Fitting a nanobody to a bacterial MaoC-like domain

How does a binder grip a surface that mixes greasy side chains, exposed backbone and a positive charge? This site on a bacterial MaoC-like domain-containing protein offers all three across its helices and loops, and a nanobody must cover the greasy parts without stranding polar groups. The effect of each sequence change is inferred by computer, so structures and outcomes alike are predicted rather than measured.

Target: MAIEKGQTFSGSEKVDKYRPIYYAGASGDFNPIHIDPEFGKMVGLGGAILQGLCTLAFASKTVTDWAGDPGKLKRLKCRFSAPVLMEDTISIQGTVADVQTGRAKIDLKVVNHNGVEVLQQVEAEVEA

Starting nanobody: EVQLVESGGGLVQAGGSLRLSCVASGIDVEDSILAWYRQPPGNERDWVATIYLGAINYADSVKGRFTVSRDNAKNTLYLQMNSLEPEDTATYYCWDYNNRIWGQGTLVTVSS

Folding the sequences together gives this model.
Amino acid sequence: MAIEKGQTFSGSEKVDKYRPIYYAGASGDFNPIHIDPEFGKMVGLGGAILQGLCTLAFASKTVTDWAGDPGKLKRLKCRFSAPVLMEDTISIQGTVADVQTGRAKIDLKVVNHNGVEVLQQVEAEVEA
Amino acid sequence: EVQLVESGGGLVQAGGSLRLSCVASGIDVEDSILAWYRQPPGNERDWVATIYLGAINYADSVKGRFTVSRDNAKNTLYLQMNSLEPEDTATYYCWDYNNRIWGQGTLVTVSS
């Protein structure tokens, strides 16, 4: 598949209350802020919050599904900008910003269902 | 290596103010889930406040009197404590939720 500047693609993820528990099992991140909603309320987070790397994994999955091969994703960078709570829906919008020999740069916009960016400065590079 | 170093504690009279600092290394305070806790003498550590990105939350016992802020350029978290009461006497700690690291603490003594 030829990758061209200006191509777009998208993904969406619903964060149910079990998502951070499954991610904890896979990652080893059992911090109570992610898996214990009562602890999250007690410390002022409003409930359990999703692991930041799990949110980045949504962006990764969106890119690799579009690229057709996980091995093609060579770099993924972000800055966390808002917490992701249980029952949030996260939308990922990708745009091919530049294509050079062997590599394409992807800009990603990652927002919750209220339009709040949960990741900022999200950039990926894929093998082209 | 992640380190948190608190400072600014001391002896203050009731009604007074103090500003505590927590200087971080090995993490960026801008992106971290950080908190202030305090341990009164002979008691367990109690949650005081949490900051994550644009959200700041306080325990009811300090709300309106304590303010958390950060200086990203100095990689420092602050706790401004106003209208101090003897019940605020404690060792104050900063805490990094992701790395599960405590600072060494700074002692605040509020006298009558």
């Amino acid at each position: 598949m030829a990758i061209e500047k200006g191509q777009t693609f998208s993904g969406s993820e619903k964060v149910d209350k079990y998502r951070p528990i499954y991610y904890a099992g896979a990652s080893g991140d059992f911090n109570p802020i992610h898996i214990d909603p009562e602890f999250g309320k007690m410390v002022g987070l409003g409930g359990a919050i999703l692991q930041g790397l799990c949110t980045l994994a949504f962006a990764s999955k969106t890119v690799t599904d579009w690229a057709g091969d996980p091995g093609k994703l060579k770099r993924l960078k972000c800055r966390f900008s808002a917490p992701v709570l249980m029952e949030d829906t996260i939308s990922i919008q990708g745009t091919v910003a530049d294509v050079q020999t062997g590599r394409a740069k992807i800009d990603l916009k990652v927002v919750n269902h209220n339009g709040v960016e949960v990741l900022q400065q999200v950039e990926a590079e894929v093998e082209a | 290596e992640v380190q948190l170093v608190e400072s600014g504690g001391g002896l203050v009279q009731a009604g007074g103010s103090l500003r505590l600092s927590c200087v971080a290394s090995g993490i960026d305070v801008e992106d971290s889930i950080l908190a202030w806790y305090r341990q009164p003498p002979g008691n367990e550590r109690d949650w005081v406040a949490t900051i994550y990105l644009g959200a700041i939350n306080y325990a009811d016992s300090v709300k309106g009197r304590f303010t958390v802020s950060r200086d990203n350029a100095k990689n420092t978290l602050y706790l401004q404590m106003n209208s101090l009461e003897p019940e605020d006497t404690a060792t104050y700690y900063c805490w990094d939720y992701n790395n599960r690291i405590w600072g060494q603490g700074t002692l605040v003594t509020v006298s009558s």

Numbering is sequential along each chain, with no antibody scheme. Mutations are always in the binder, and each candidate is built on and compared with the running best, initially the starting nanobody.

1. Binder Tyr52, in CDR2, rests on target Ile49 and Pro83. Tyr97, in CDR3, lies against target Ile33, Phe39 and Val43, its backbone hydrogen-bonded to Asn31. Y52K with Y97T: keep or toss? Toss; predicted binding worsens. No reliable pose emerges, perhaps because neither lysine nor threonine replaces a ring on these greasy patches.

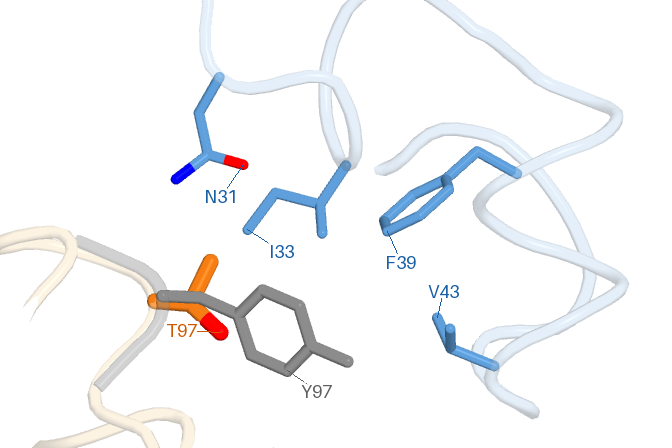
Y97T laid onto the earlier pose near target Asn31, Ile33, Phe39 and Val43, with the old side chain gray, the new orange and the target blue. Here and below, any dashes link polar atoms that lie close in one sampled model; the text counts only contacts that most of the models share.

2. Binder Glu30, in CDR1, forms a salt bridge with target Arg79, and Thr50, in CDR2, hydrogen-bonds to the backbone of target Val43. Is E30G with T50W bad news for binding? Yes, the prediction is worse. The placement becomes uncertain; the lost charge or the bulky tryptophan could be responsible.

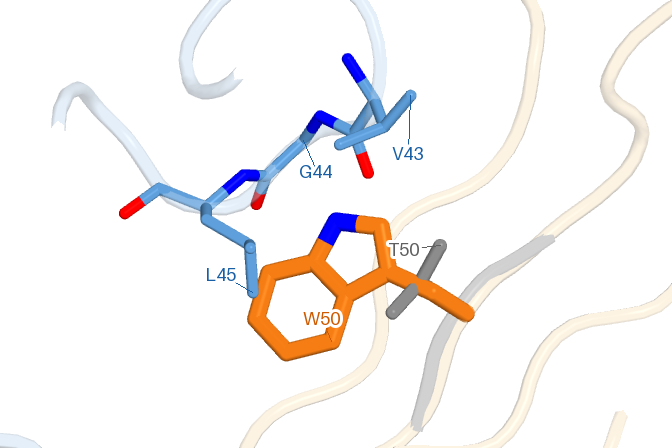
T50W laid onto the earlier pose near target Val43, Gly44 and Leu45.

3. Binder Asp31, in CDR1, also leans on and pairs with target Arg79, while Asn57, in CDR2, touches target Gly44 and hydrogen-bonds to its backbone. What is the net effect of D31Y with N57D? Essentially none is predicted, and the running best stays. Tyr31 hydrogen-bonds to Arg79, Asp57 touches Gly44 without the bond, and binder Ile33 meets target Leu45. Gains and losses may cancel.

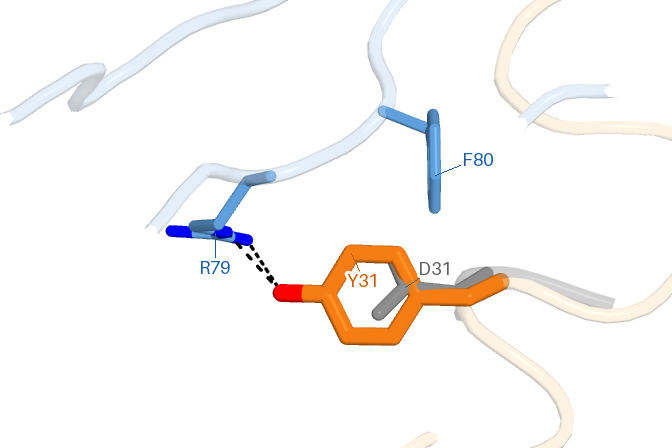
D31Y beside target Arg79 and Phe80.

4. Binder Asn57 holds target Gly44, and Tyr97 covers target Ile33, Phe39 and Val43. Would a candidate with N57T and Y97R bind better or worse? Worse, in the prediction, with no dependable pose. Arginine's charge plausibly suits that hydrophobic patch poorly, though Thr57 may share the blame.

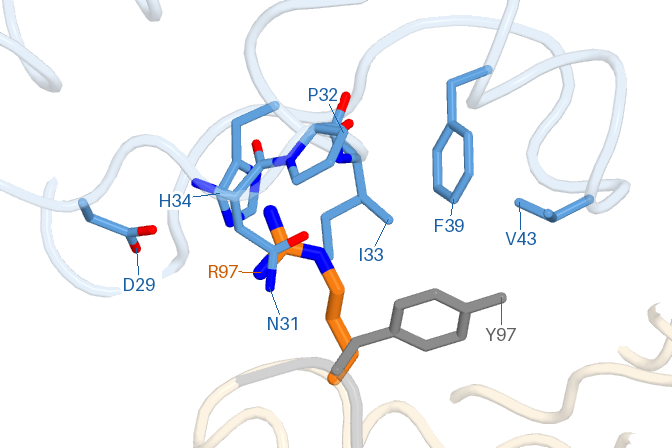
Y97R laid onto the earlier pose near target Asn31, Ile33, His34, Phe39 and Val43.

5. Binder Leu53, in CDR2, lies along target Phe80, Ser81 and Ala82, and Asn57 bonds to target Gly44. Is binding lower or higher after L53H and N57S? Higher, as computed, and both are carried forward. His53 touches Phe80 and Ser81 and hydrogen-bonds to the Phe80 backbone, Ser57 preserves the Gly44 bond, and binder Tyr52 leaves target Ile49. Polar groups may suit this exposed backbone, but neither mutation can take sole credit.

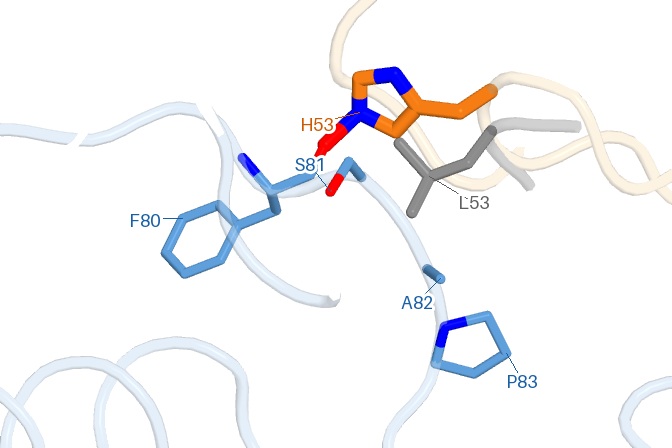
L53H beside target Phe80, Ser81, Ala82 and Pro83.

6. Binder Ile33, in CDR1, only grazes target Ile33, Leu45 and Ile49, while Tyr52 now covers target Phe80, Ala82 and Pro83. Should I33L with Y52S go into affinity maturation? No; predicted binding falls sharply, and no trustworthy pose remains. Serine probably leaves the ring's space empty, although the reshaped residue 33 may matter too.

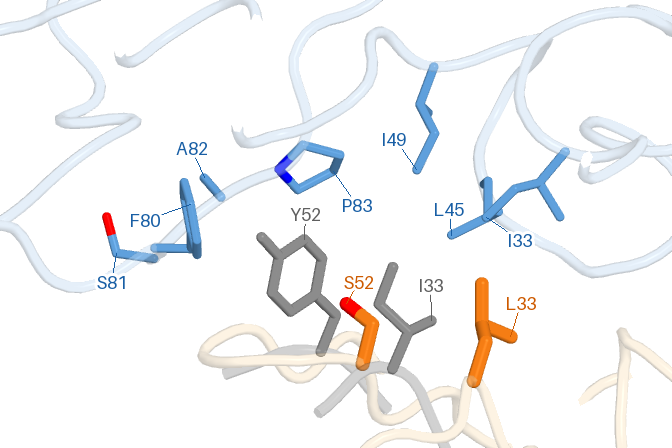
Y52S and I33L near target Ile33, Leu45, Ile49, Phe80 and Pro83.

7. Binder Asp31 still has its salt bridge to target Arg79. D31W alone: keep or toss? Toss; modelled binding worsens. Trp31 settles against target Arg79 and Phe80, while binder His53 loses its backbone bond to Phe80. In this setting, the new packing apparently fails to repay the lost polar contacts.

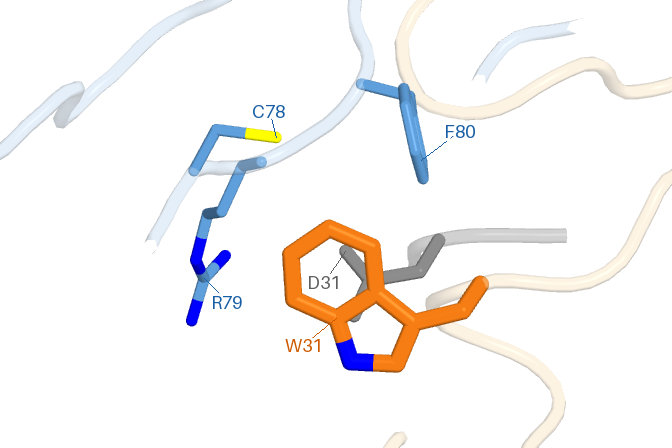
D31W beside target Cys78, Arg79 and Phe80.

8. Binder Ala55, in CDR2, has no lasting contact with the target. Is A55L bad news for binding? No, the prediction is good news, and Leu55 joins the running best. It reaches target Leu45, probably burying greasy surface that alanine is too short to cover.

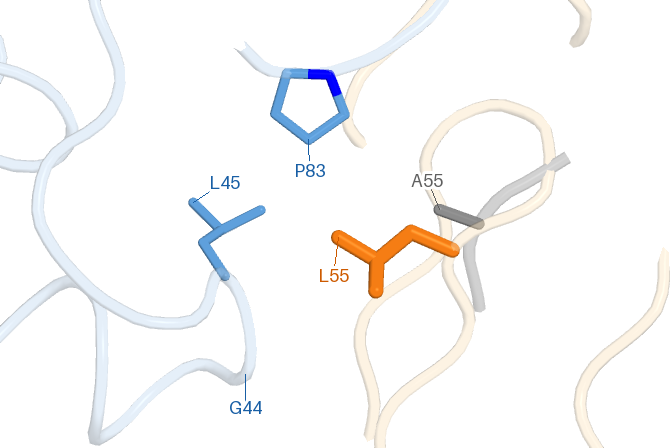
A55L near target Gly44, Leu45 and Pro83.

9. Binder Thr50 bonds to the backbone of target Val43, and Asn98, in CDR3, brushes target Asn31 and Ile33. What is the net effect of T50S with N98G? A large predicted loss, with no settled pose. Serine keeps a hydroxyl, so the cause may be threonine's missing methyl group or a loop loosened by glycine.

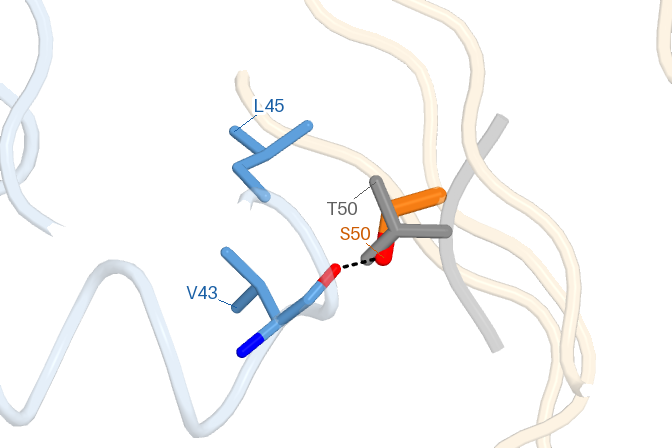
T50S near target Val43 and Leu45.

10. Binder His53 bonds to target Phe80 and touches Ser81, while Tyr97 sits on target Ile33, Phe39 and Val43. Would H53E with Y97F bind better or worse? Worse, by prediction. Phe97 keeps tyrosine's contacts, but Glu53 retains only the packing, and binder framework residue Trp47 slips off target Met42. Glutamate is the likelier culprit, since its charged side chain cannot donate a hydrogen bond.

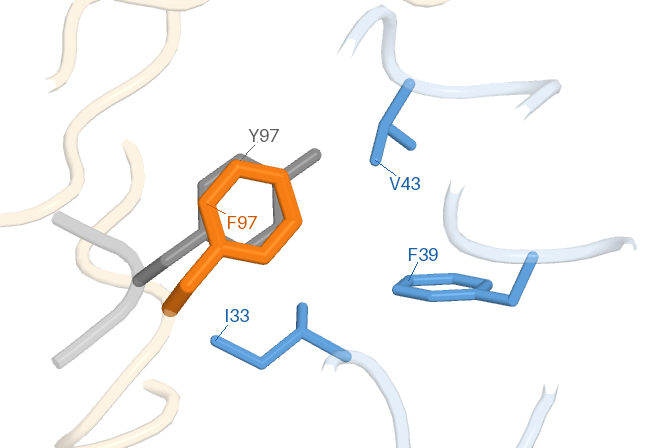
Y97F against target Ile33, Phe39 and Val43.

11. Binder Asp31 pairs with target Arg79, and Tyr97 occupies the patch around target Phe39. Is binding lower or higher after D31W and Y97F together? Far higher, as modelled, and both are carried forward. Phe97 keeps the old contacts, and Trp31 spreads across target Arg79, Ser81 and Gln120. Binder Asp28 takes over from Glu30 in pairing with Arg79, Tyr52 gains target Phe80 and Ser81, and His53 lets go of Phe80. Since D31W alone fares worse in the earlier design, its value seems to depend on context, perhaps Leu55, Phe97 or the new salt bridge.

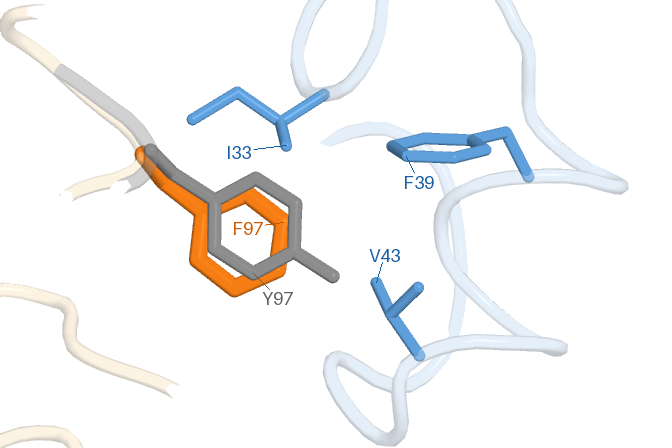
Y97F beside target Ile33, Phe39 and Val43.

12. Binder Ile33 still makes only glancing contact with target Ile33, Leu45 and Ile49. Should I33G go into affinity maturation? No; it is predicted to undermine binding badly. Gly33 has no stable contact, and the pose shifts: binder Tyr52 moves onto target Ile33 and Ile49, Asp28 loses target Arg79, and Trp31 loses Ser81 and Gln120. The isoleucine likely braces the surrounding loops, a role its light contacts conceal.

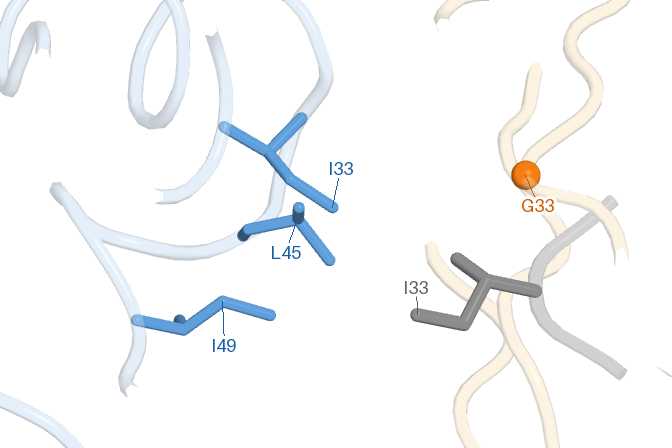
I33G near target Ile33, Leu45 and Ile49.

13. Binder Phe97 covers target Ile33, Phe39 and Val43 and bonds to Asn31, which binder Asn98 skims. F97V with N98I: keep or toss? Toss; predicted binding worsens greatly. Val97 reaches only Phe39, and Ile98 rests on Asn31. The binder shifts, picking up contacts elsewhere while its Asp28 and Trp31 both leave target Arg79. Valine seems too small for the patch, though Ile98 may contribute.

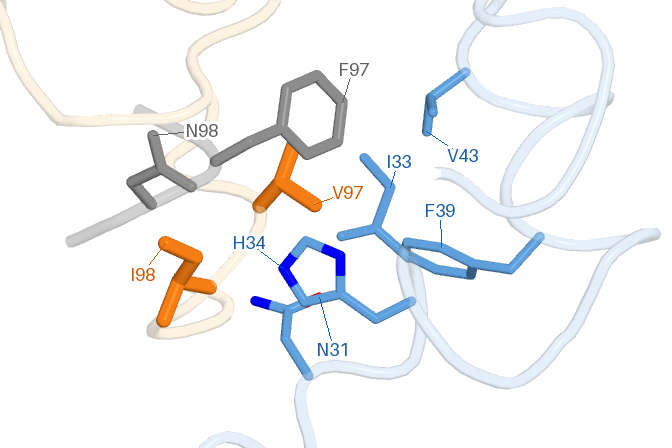
F97V and N98I near target Asn31, Ile33, His34, Phe39 and Val43.

14. Binder Trp31 spans target Arg79, Ser81 and Gln120, and Leu55 now leans on target Pro83. Is W31Y with L55V bad news for binding? Yes, very bad news in the prediction. Tyr31 touches only Arg79, Val55 loses steady contact, and binder Tyr52 leaves target Phe80. Both replacements are smaller, so lost reach is a plausible cause.

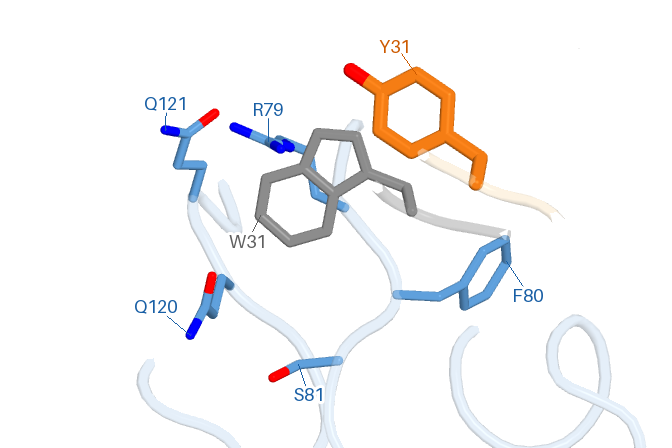
W31Y near target Arg79, Phe80, Ser81, Gln120 and Gln121.

15. Binder Tyr52 lines target Phe80 through Pro83, and Phe97 fills the patch around target Phe39. What is the net effect of Y52W with F97W? A large computed loss, with no credible pose. At least one of these sites may lack room for a double ring.

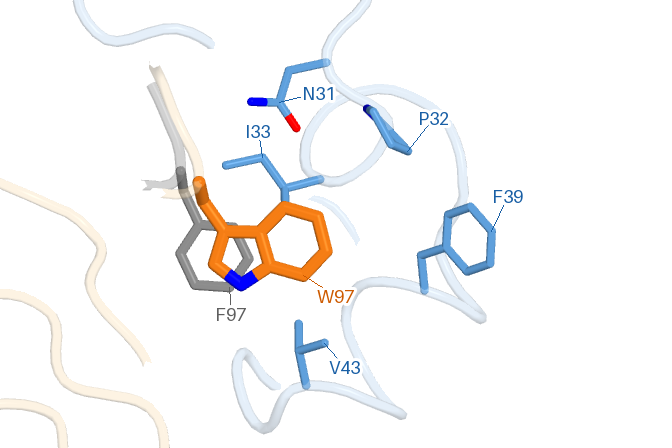
F97W laid onto the earlier pose near target Asn31, Pro32, Ile33, Phe39 and Val43.

16. Binder Tyr52 lies against target Phe80, Ser81, Ala82 and Pro83. Would the Y52F candidate bind better or worse? Better, by prediction, and it is kept. Phe52 touches the same residues, so contacts do not explain the gain. Perhaps the hydroxyl costs more to strip of water than it earns back.

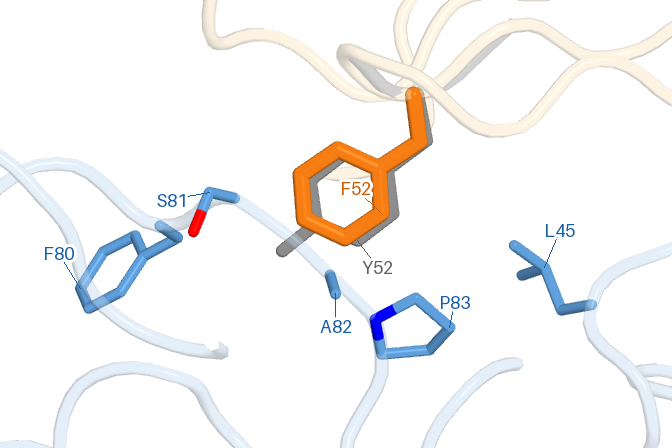
Y52F near target Leu45, Phe80, Ser81, Ala82 and Pro83.

That candidate is the overall best. It carries D31W, Y52F, L53H, A55L, N57S and Y97F, has a confidently modelled interface, and is predicted to bind far better than the start.

Final nanobody: EVQLVESGGGLVQAGGSLRLSCVASGIDVEWSILAWYRQPPGNERDWVATIFHGLISYADSVKGRFTVSRDNAKNTLYLQMNSLEPEDTATYYCWDFNNRIWGQGTLVTVSS

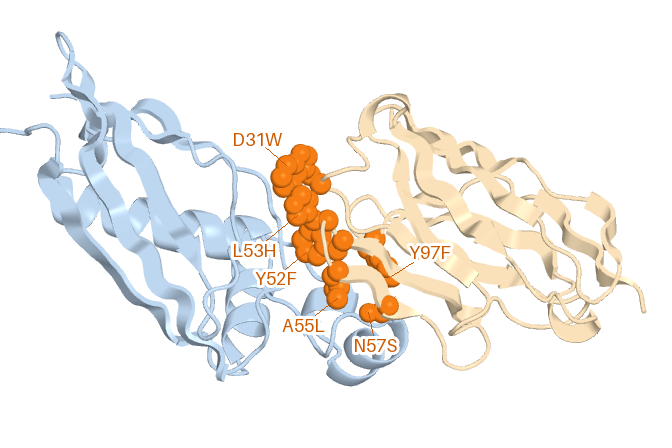
The whole final complex, target pale blue and binder pale orange, with side chains that differ from the start as orange spheres.

What does this target want? The predictions favor single aromatic rings at two binder positions: Phe52 along target Phe80 to Pro83, and Phe97 on target Ile33, Phe39 and Val43, its backbone bonded to Asn31. At target Arg79 they favor a broad Trp31, in the context of the other mutations, with Asp28 supplying the opposite charge. Binder Trp47, Thr50 and Ser57 hold the target's Met42 to Gly44 stretch through packing and hydrogen bonds to its backbone. Leu55 supplies hydrophobic reach to target Pro83, His53 rests on target Ser81, and the binder's Ile33 appears to support the pose.

The predictions disfavor glycine at binder position 33. More tentatively, because these mutations come in pairs, they also disfavor small, charged or oversized side chains at 52 and 97, shorter ones at 31 and 55 once tryptophan and leucine are in place, glutamate at 53, and replacing Thr50 or Asn98.